# Side-chain swaps in a minibinder against an IraD/Gp25-like domain-containing protein

A loop methionine, with an arginine close by on either side, marks the binding site on the target, an IraD/Gp25-like domain-containing protein. The site also takes in the target's N-terminal segment and parts of its helices.

Target sequence: MNYMVSIEESIKDILITPLGSRVMRPEYGSLLYTLIDRKIDDDFKIKLTRYTAEAISKWEKRVKLKGVRLNECKDNKLSITLLFENYGDLTMELGK

Starting 63-residue minibinder: GPPPVKLTPGHIADLRELLAIARENGGDFEAAVRAAPLTPEDRALYLRVYREYPELIEELARQ

This is the structural model for those sequences.
């Protein structure tokens, strides 16, 4: 009966999957990959929160995102902490 | 028994779409999977789910 991946695995899959890369479902995924090598300015921070919130709300209904905290963005990696209303904090890395 | 399947929301969305396509084309899920633009890994996964997890397929088809 438990055929779904964990919430943590699901969120990672959603956020690391570039929008358009799943041909069957081009709206699945996120735009976070576009931020990995970008300058950390106010536009970056707005987009980080927006892209994360839109992707999670659309594809992972078991949680409700409350906020996103940037941990670091360098060396082709983006590290973030996700804050949820109904789930514990989740820290994850994107990129290589 | 067979190893447990683990599915992402992307996999679930794909399965629902493939089931809808099959329903429109005479119920042939395997033909829908073969025609779809899938990785070989996903194609194998979806055929396995269809064959080995009929209760899950029935649940997904209702939605």
């Amino acid at each position: 009966m438990n055929y779904m991946v964990s919430i943590e695995e699901s969120i990672k899959d959603i956020l690391i999957t570039p929008l358009g890369s799943r041909v069957m479902r081009p709206e699945y995924g996120s735009l976070l990959y576009t931020l990995i090598d970008r300058k950390i300015d106010d536009d970056f921070k707005i987009k980080l929160t927006r892209y994360t919130a839109e992707a999670i709300s659309k594809w992972e209904k078991r949680v409700k995102l409350k906020g996103v905290r940037l941990n670091e963005c360098k060396d082709n990696k983006l590290s973030i902490t996700l804050l949820f209303e109904n789930y514990g904090d989740l820290t994850m890395e994107l990129g290589k | 028994g067979p190893p447990p399947v683990k599915l992402t929301p992307g996999h679930i969305a794909d399965l629902r779409e493939l089931l809808a396509i099959a329903r429109e084309n005479g119920g042939d899920f395997e033909a829908a999977v073969r025609a779809a633009p899938l990785t070989p890994e996903d194609r194998a996964l979806y055929l396995r789910v269809y064959r080995e997890y009929p209760e899950l397929i029935e649940e997904l088809a209702r939605q």

All structures and outcomes here are computed from models of the interface, and none is measured.

## Tyrosine in place of Leu7, methionine in place of Ile12

Together, these swaps weaken the modelled interaction relative to the starting design. Binder Leu7, in a loop, makes backbone hydrogen bonds with target Tyr3 and Val5, while Ile12 in helix 1 rests against target Tyr3 and Met4. The candidate has no reliable pose, and neither swap can be singled out.

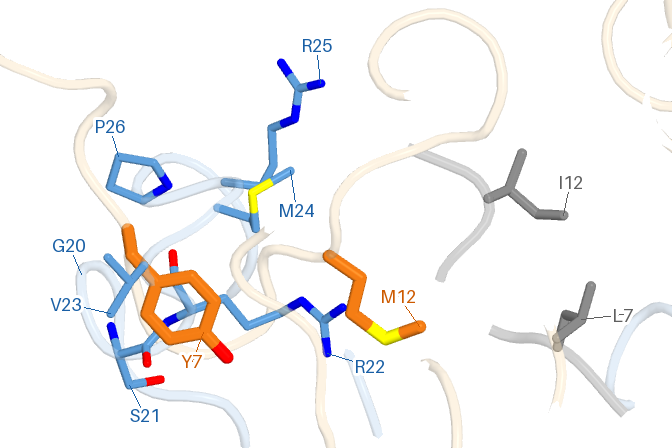
Tyrosine and methionine in place of Leu7 and Ile12, overlaid on the earlier pose, with old side chains gray, new ones orange and target residues Gly20 to Pro26 blue. Throughout, dashed lines are the polar contacts of just the one model drawn; the text goes by what most predictions agree on, which may be fewer bonds.

## Leucine in place of Lys6, tryptophan in place of Glu17

This candidate is less likely to bind, by the model. Binder loop residue Lys6 only grazes the target, whereas Glu17 in helix 1 touches target Met24 and forms a salt bridge with target Arg25. Losing these charges may matter, but the new placement is too uncertain to tell.

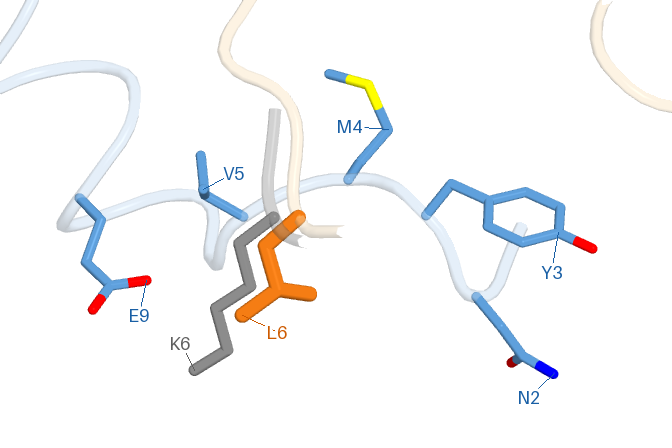
Leucine in place of Lys6, with target Asn2 to Val5 and Glu9.

## Isoleucine in place of Ala13

The modelled interaction gets much weaker. Binder Ala13, in helix 1, lies against target Arg25 and hydrogen-bonds to it through the backbone. With isoleucine, no dependable pose emerges, suggesting too little room for a larger side chain.

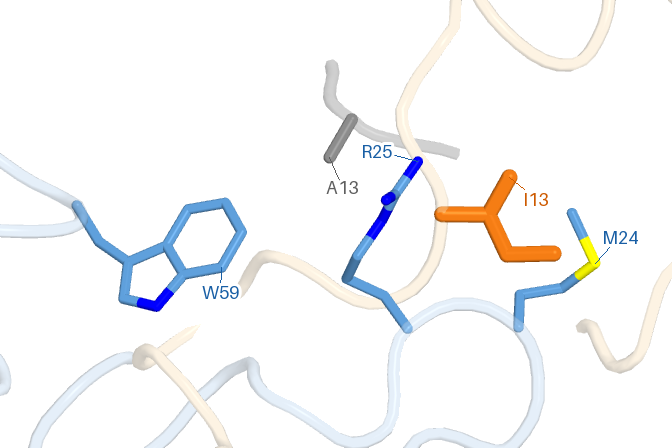
Isoleucine in place of Ala13, overlaid on the earlier pose, with target Met24, Arg25 and Trp59.

## Leucine in place of Glu17

Predicted binding stays about level. Leucine keeps the contact with target Met24 but gives up the salt bridge to target Arg25, while binder Ala36 gains contact with that methionine. Nonpolar packing may offset the lost charge pair. The swap is not kept.

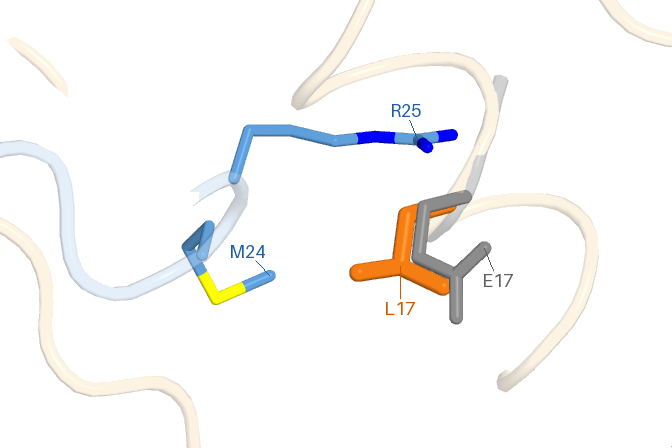
Leucine in place of Glu17, with target Met24 and Arg25.

## Valine in place of Pro9, tryptophan in place of Leu56

By the model, this pair makes binding less likely. Binder Pro9 in helix 1 meets target Met4 and Ser10, and Leu56 in helix 4 meets target Tyr3. The candidate cannot be placed reliably, leaving the cause unresolved.

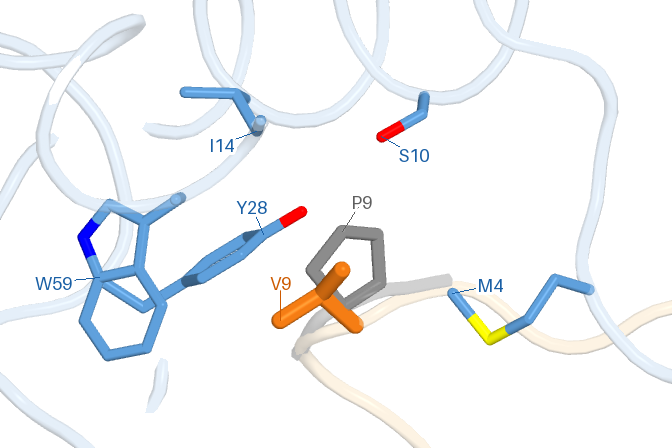
Valine in place of Pro9, with target Met4, Ser10, Ile14, Tyr28 and Trp59.

## Lysine in place of Thr8

The modelled interaction gets stronger. Like threonine, lysine at this loop position lies against target Val5 and Asp13, but its positive tip adds a salt bridge to the aspartate. Binder Asp14 also gains a salt bridge with target Arg25. These charge pairs plausibly explain the gain, and the candidate replaces the starting design as the best design so far.

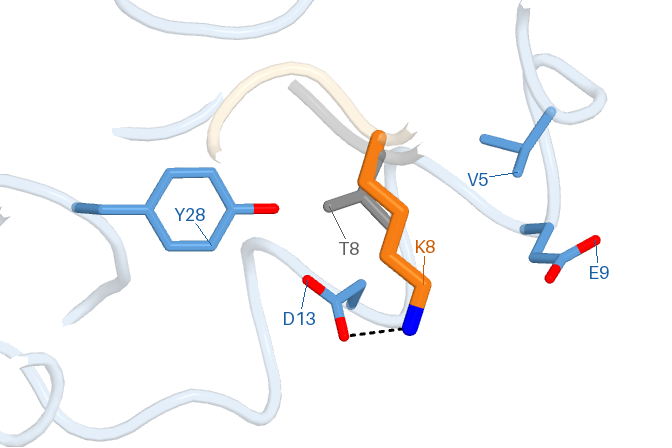
Lysine in place of Thr8, with target Val5, Glu9, Asp13 and Tyr28.

## Alanine in place of Glu58

This swap leaves the modelled interaction essentially unchanged. Neither side chain at this helix 4 position makes a lasting contact with the target, and glutamate stays.

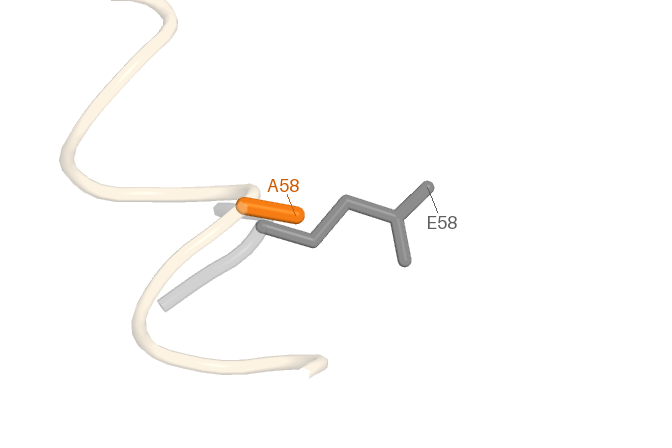
Alanine in place of Glu58, with no target residue near enough to draw.

## Phenylalanine in place of Leu7

Binding becomes far less likely, by the model. Phenylalanine retains the backbone hydrogen bonds to target Tyr3 and Val5 and adds packing against that tyrosine. The contacts do not explain the loss, although the ring may be awkward for the binder's loop to accommodate.

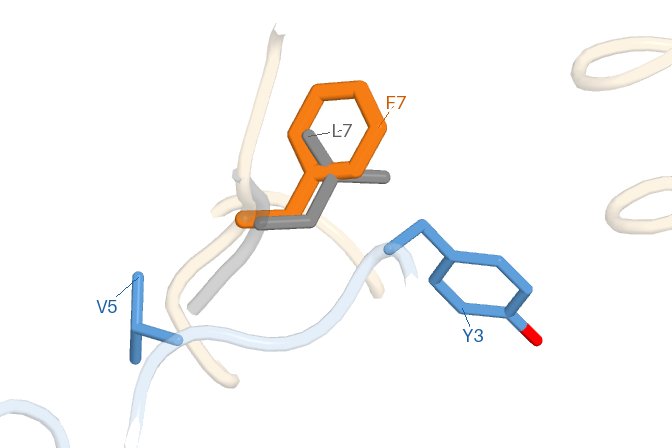
Phenylalanine in place of Leu7, with target Tyr3 and Val5.

## Arginine in place of Lys6

The model finds this candidate about as likely to bind as the best design so far. There, binder Lys6 hydrogen-bonds to the backbone of target Asn2. Arginine instead touches target Val5 and forms a salt bridge with target Glu9, an apparently even trade that is not carried forward.

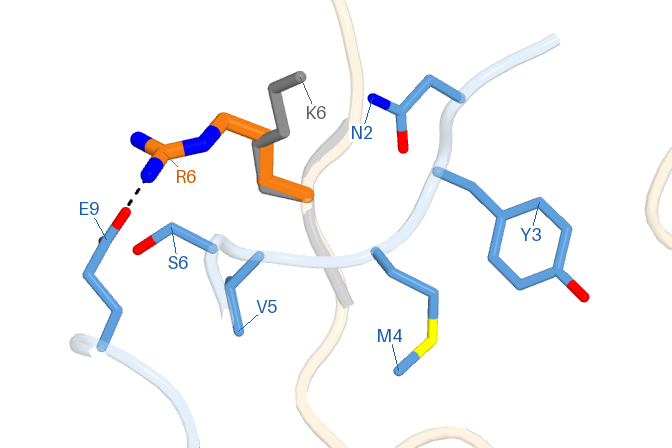
Arginine in place of Lys6, with target Asn2 to Ser6 and Glu9.

## Isoleucine in place of Leu18

The modelled interaction weakens. Both isomers reach target Met24 from helix 1, so the contacts alone give no reason. Isoleucine branches nearer the backbone, which may suit the helix or its packing less well.

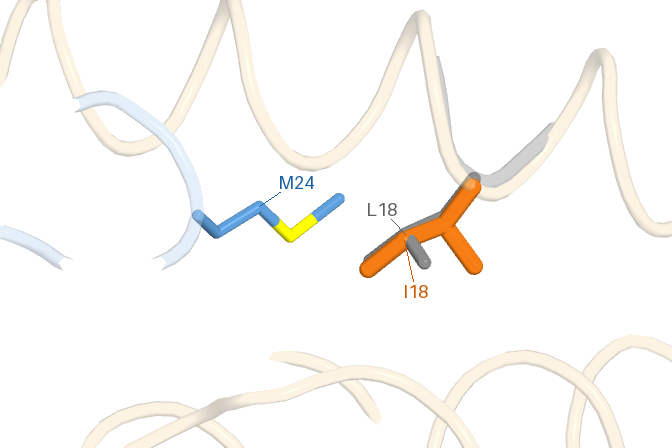
Isoleucine in place of Leu18, with target Met24.

## Histidine in place of Leu7, phenylalanine in place of Tyr53

A much weaker modelled interaction follows. Before the swaps, binder Leu7 pairs with the backbone of target Tyr3 and Val5, while binder loop residue Tyr53 has no consistent target contact. Afterwards there is no trustworthy pose. The earlier result with phenylalanine at position 7 makes that position the likelier cause, though this candidate does not isolate it.

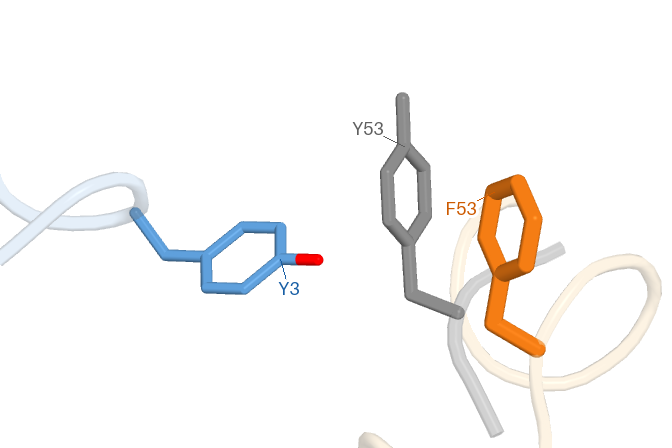
Phenylalanine in place of Tyr53, overlaid on the earlier pose, with target Tyr3.

## Tyrosine in place of Gly10, lysine in place of Arg43

With both swaps, the modelled interaction gets much stronger. Binder Gly10 in helix 1 scarcely reaches target Arg22 and Tyr28, whereas tyrosine lies against both and hydrogen-bonds to the arginine. Position 43, in helix 3, has no persistent target contact with either side chain.

Target Arg22 also loses its salt bridge to binder Asp14 and its hydrogen bond to binder Tyr46, and now sits near the like charge of binder Lys8. The new ring probably outweighs these costs by filling space that glycine leaves open, but it is not tested alone. Both swaps join the best design so far.

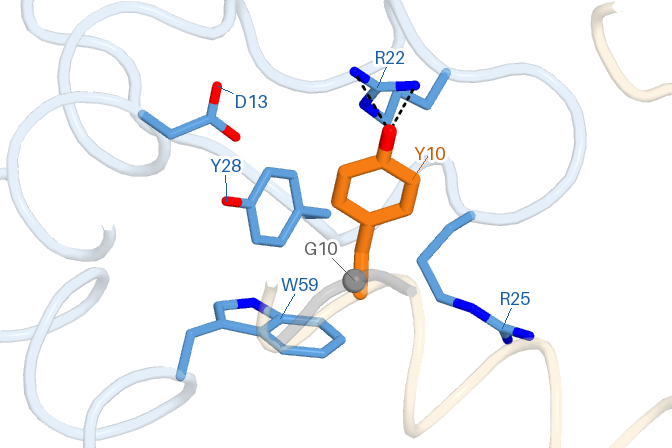
Tyrosine in place of Gly10, with target Asp13, Arg22, Arg25, Tyr28 and Trp59.

## Tyrosine in place of Leu7, methionine in place of Pro37

This candidate is much less likely to bind, by the model. Tyrosine keeps the backbone hydrogen bonds of binder Leu7 and adds contact with target Tyr3, as phenylalanine does. Binder loop residue Pro37 touches target Val23 and Met24, but methionine reaches only the valine. Either swap could be responsible, and the drop comes even though binder Lys8 is no longer close to target Arg22.

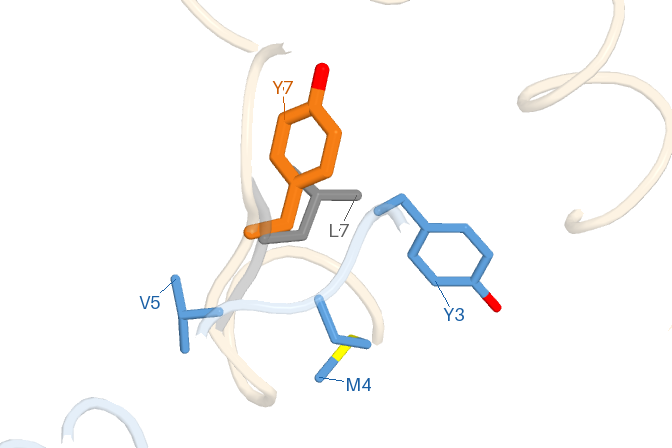
Tyrosine in place of Leu7, with target Tyr3, Met4 and Val5.

## Tryptophan in place of Val5

Predicted binding hardly shifts. Binder Val5, in the N-terminal loop, only brushes target Asn2 and Tyr3. Tryptophan settles against that tyrosine, as does binder Lys6, but the added contact brings no evident benefit and valine remains.

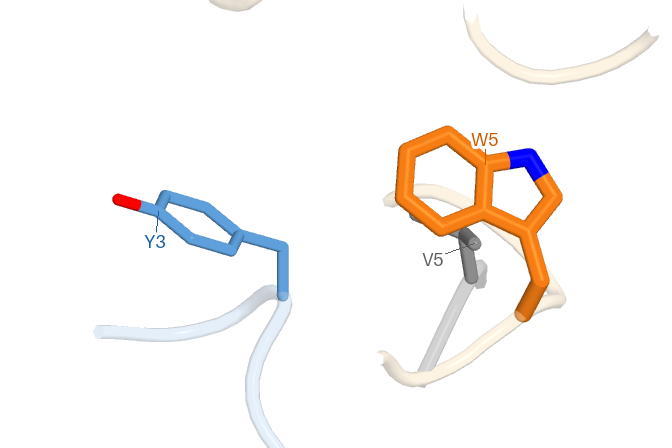
Tryptophan in place of binder Val5, with target Tyr3.

## Leucine in place of Ala13

The modelled interaction weakens sharply. In the best design so far, binder Ala13 nestles against target Arg25 and Trp59. Leucine keeps the backbone hydrogen bond and the tryptophan contact but loses packing against the arginine, and binder Pro9 loses contact with target Ser10. As with isoleucine, extra bulk seems to disturb the seating of helix 1.

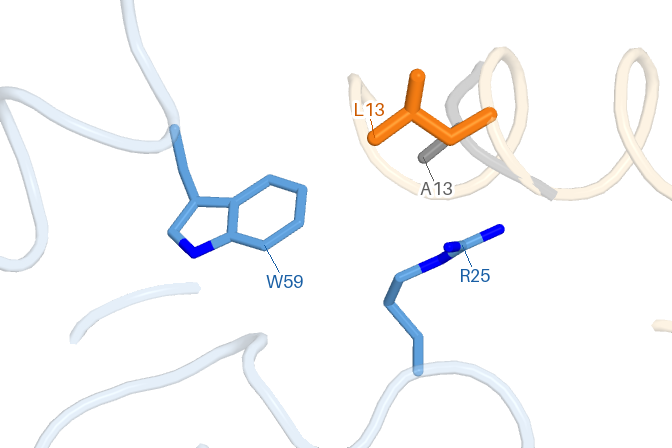
Leucine in place of Ala13, with target Arg25 and Trp59.

## Methionine in place of Glu59

By the model, the likelihood of binding is about the same. Binder Glu59 in helix 4 skims target Tyr3, and methionine makes fuller contact. Again, more packing on this tyrosine appears to add little, and the swap is set aside.

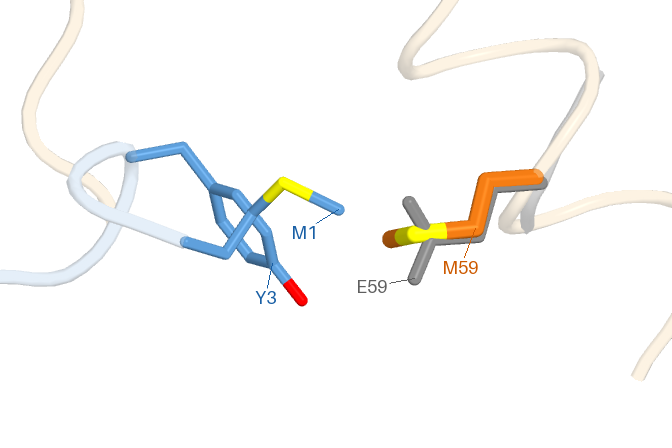
Methionine in place of Glu59, with target Met1 and Tyr3.

## Alanine in place of Leu38

This swap makes binding more likely, by the model, and is kept. Binder Leu38, in a loop, presses against target Met24, which alanine hardly reaches. That methionine gains contact with binder Ala36 and loses it with binder Glu17. The smaller side chain may let the loop settle more comfortably, though the contacts do not establish this.

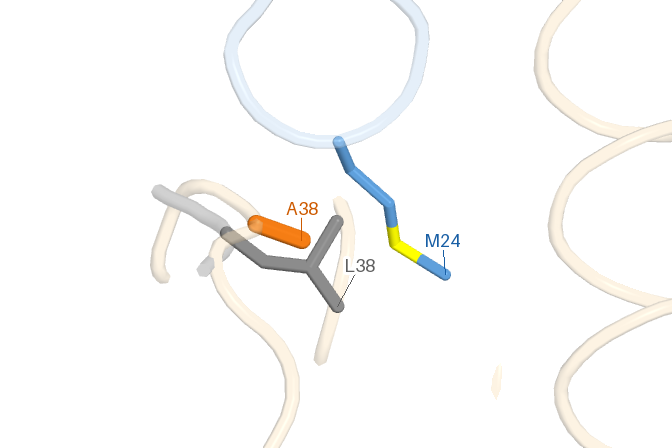
Alanine in place of Leu38, with target Met24.

## Lys8, Tyr10, Ala38 and Lys43 together

The best design overall carries these four swaps. Its modelled interaction is much stronger than that of the starting design, and its interface is predicted with confidence.

Final sequence: GPPPVKLKPYHIADLRELLAIARENGGDFEAAVRAAPATPEDKALYLRVYREYPELIEELARQ

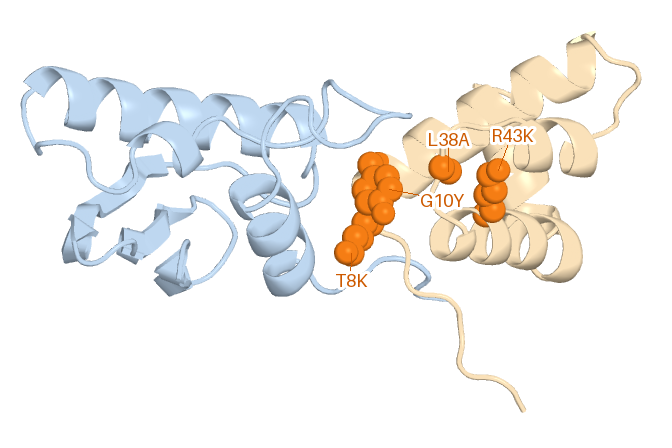
The final complex, with the target pale blue, the binder pale orange and the side chains that differ from the start as orange spheres.

The predictions favor a binder that pairs its backbone with target Tyr3 and Val5 through leucine at position 7, followed by a lysine at 8 that reaches target Asp13. In helix 1, they favor tyrosine at 10 against target Arg22 and Tyr28, seen only alongside binder Lys43, and a small alanine at 13 against target Arg25 and Trp59. Nonpolar binder residues Pro9 and Ile12 cover target Met4, while binder Leu18, Ala36 and Pro37 surround target Met24, with alanine preferred to leucine at 38. Acidic side chains meet the target's arginines, binder Asp42 pairing with target Arg22 and binder Asp14 and Glu17 with target Arg25, although leucine is tolerated at 17 in the starting design.

The predictions disfavor aromatic rings at binder position 7, bulky side chains at 13 and isoleucine at 18. They show little reward for extra packing on target Tyr3 from binder positions 5 or 59.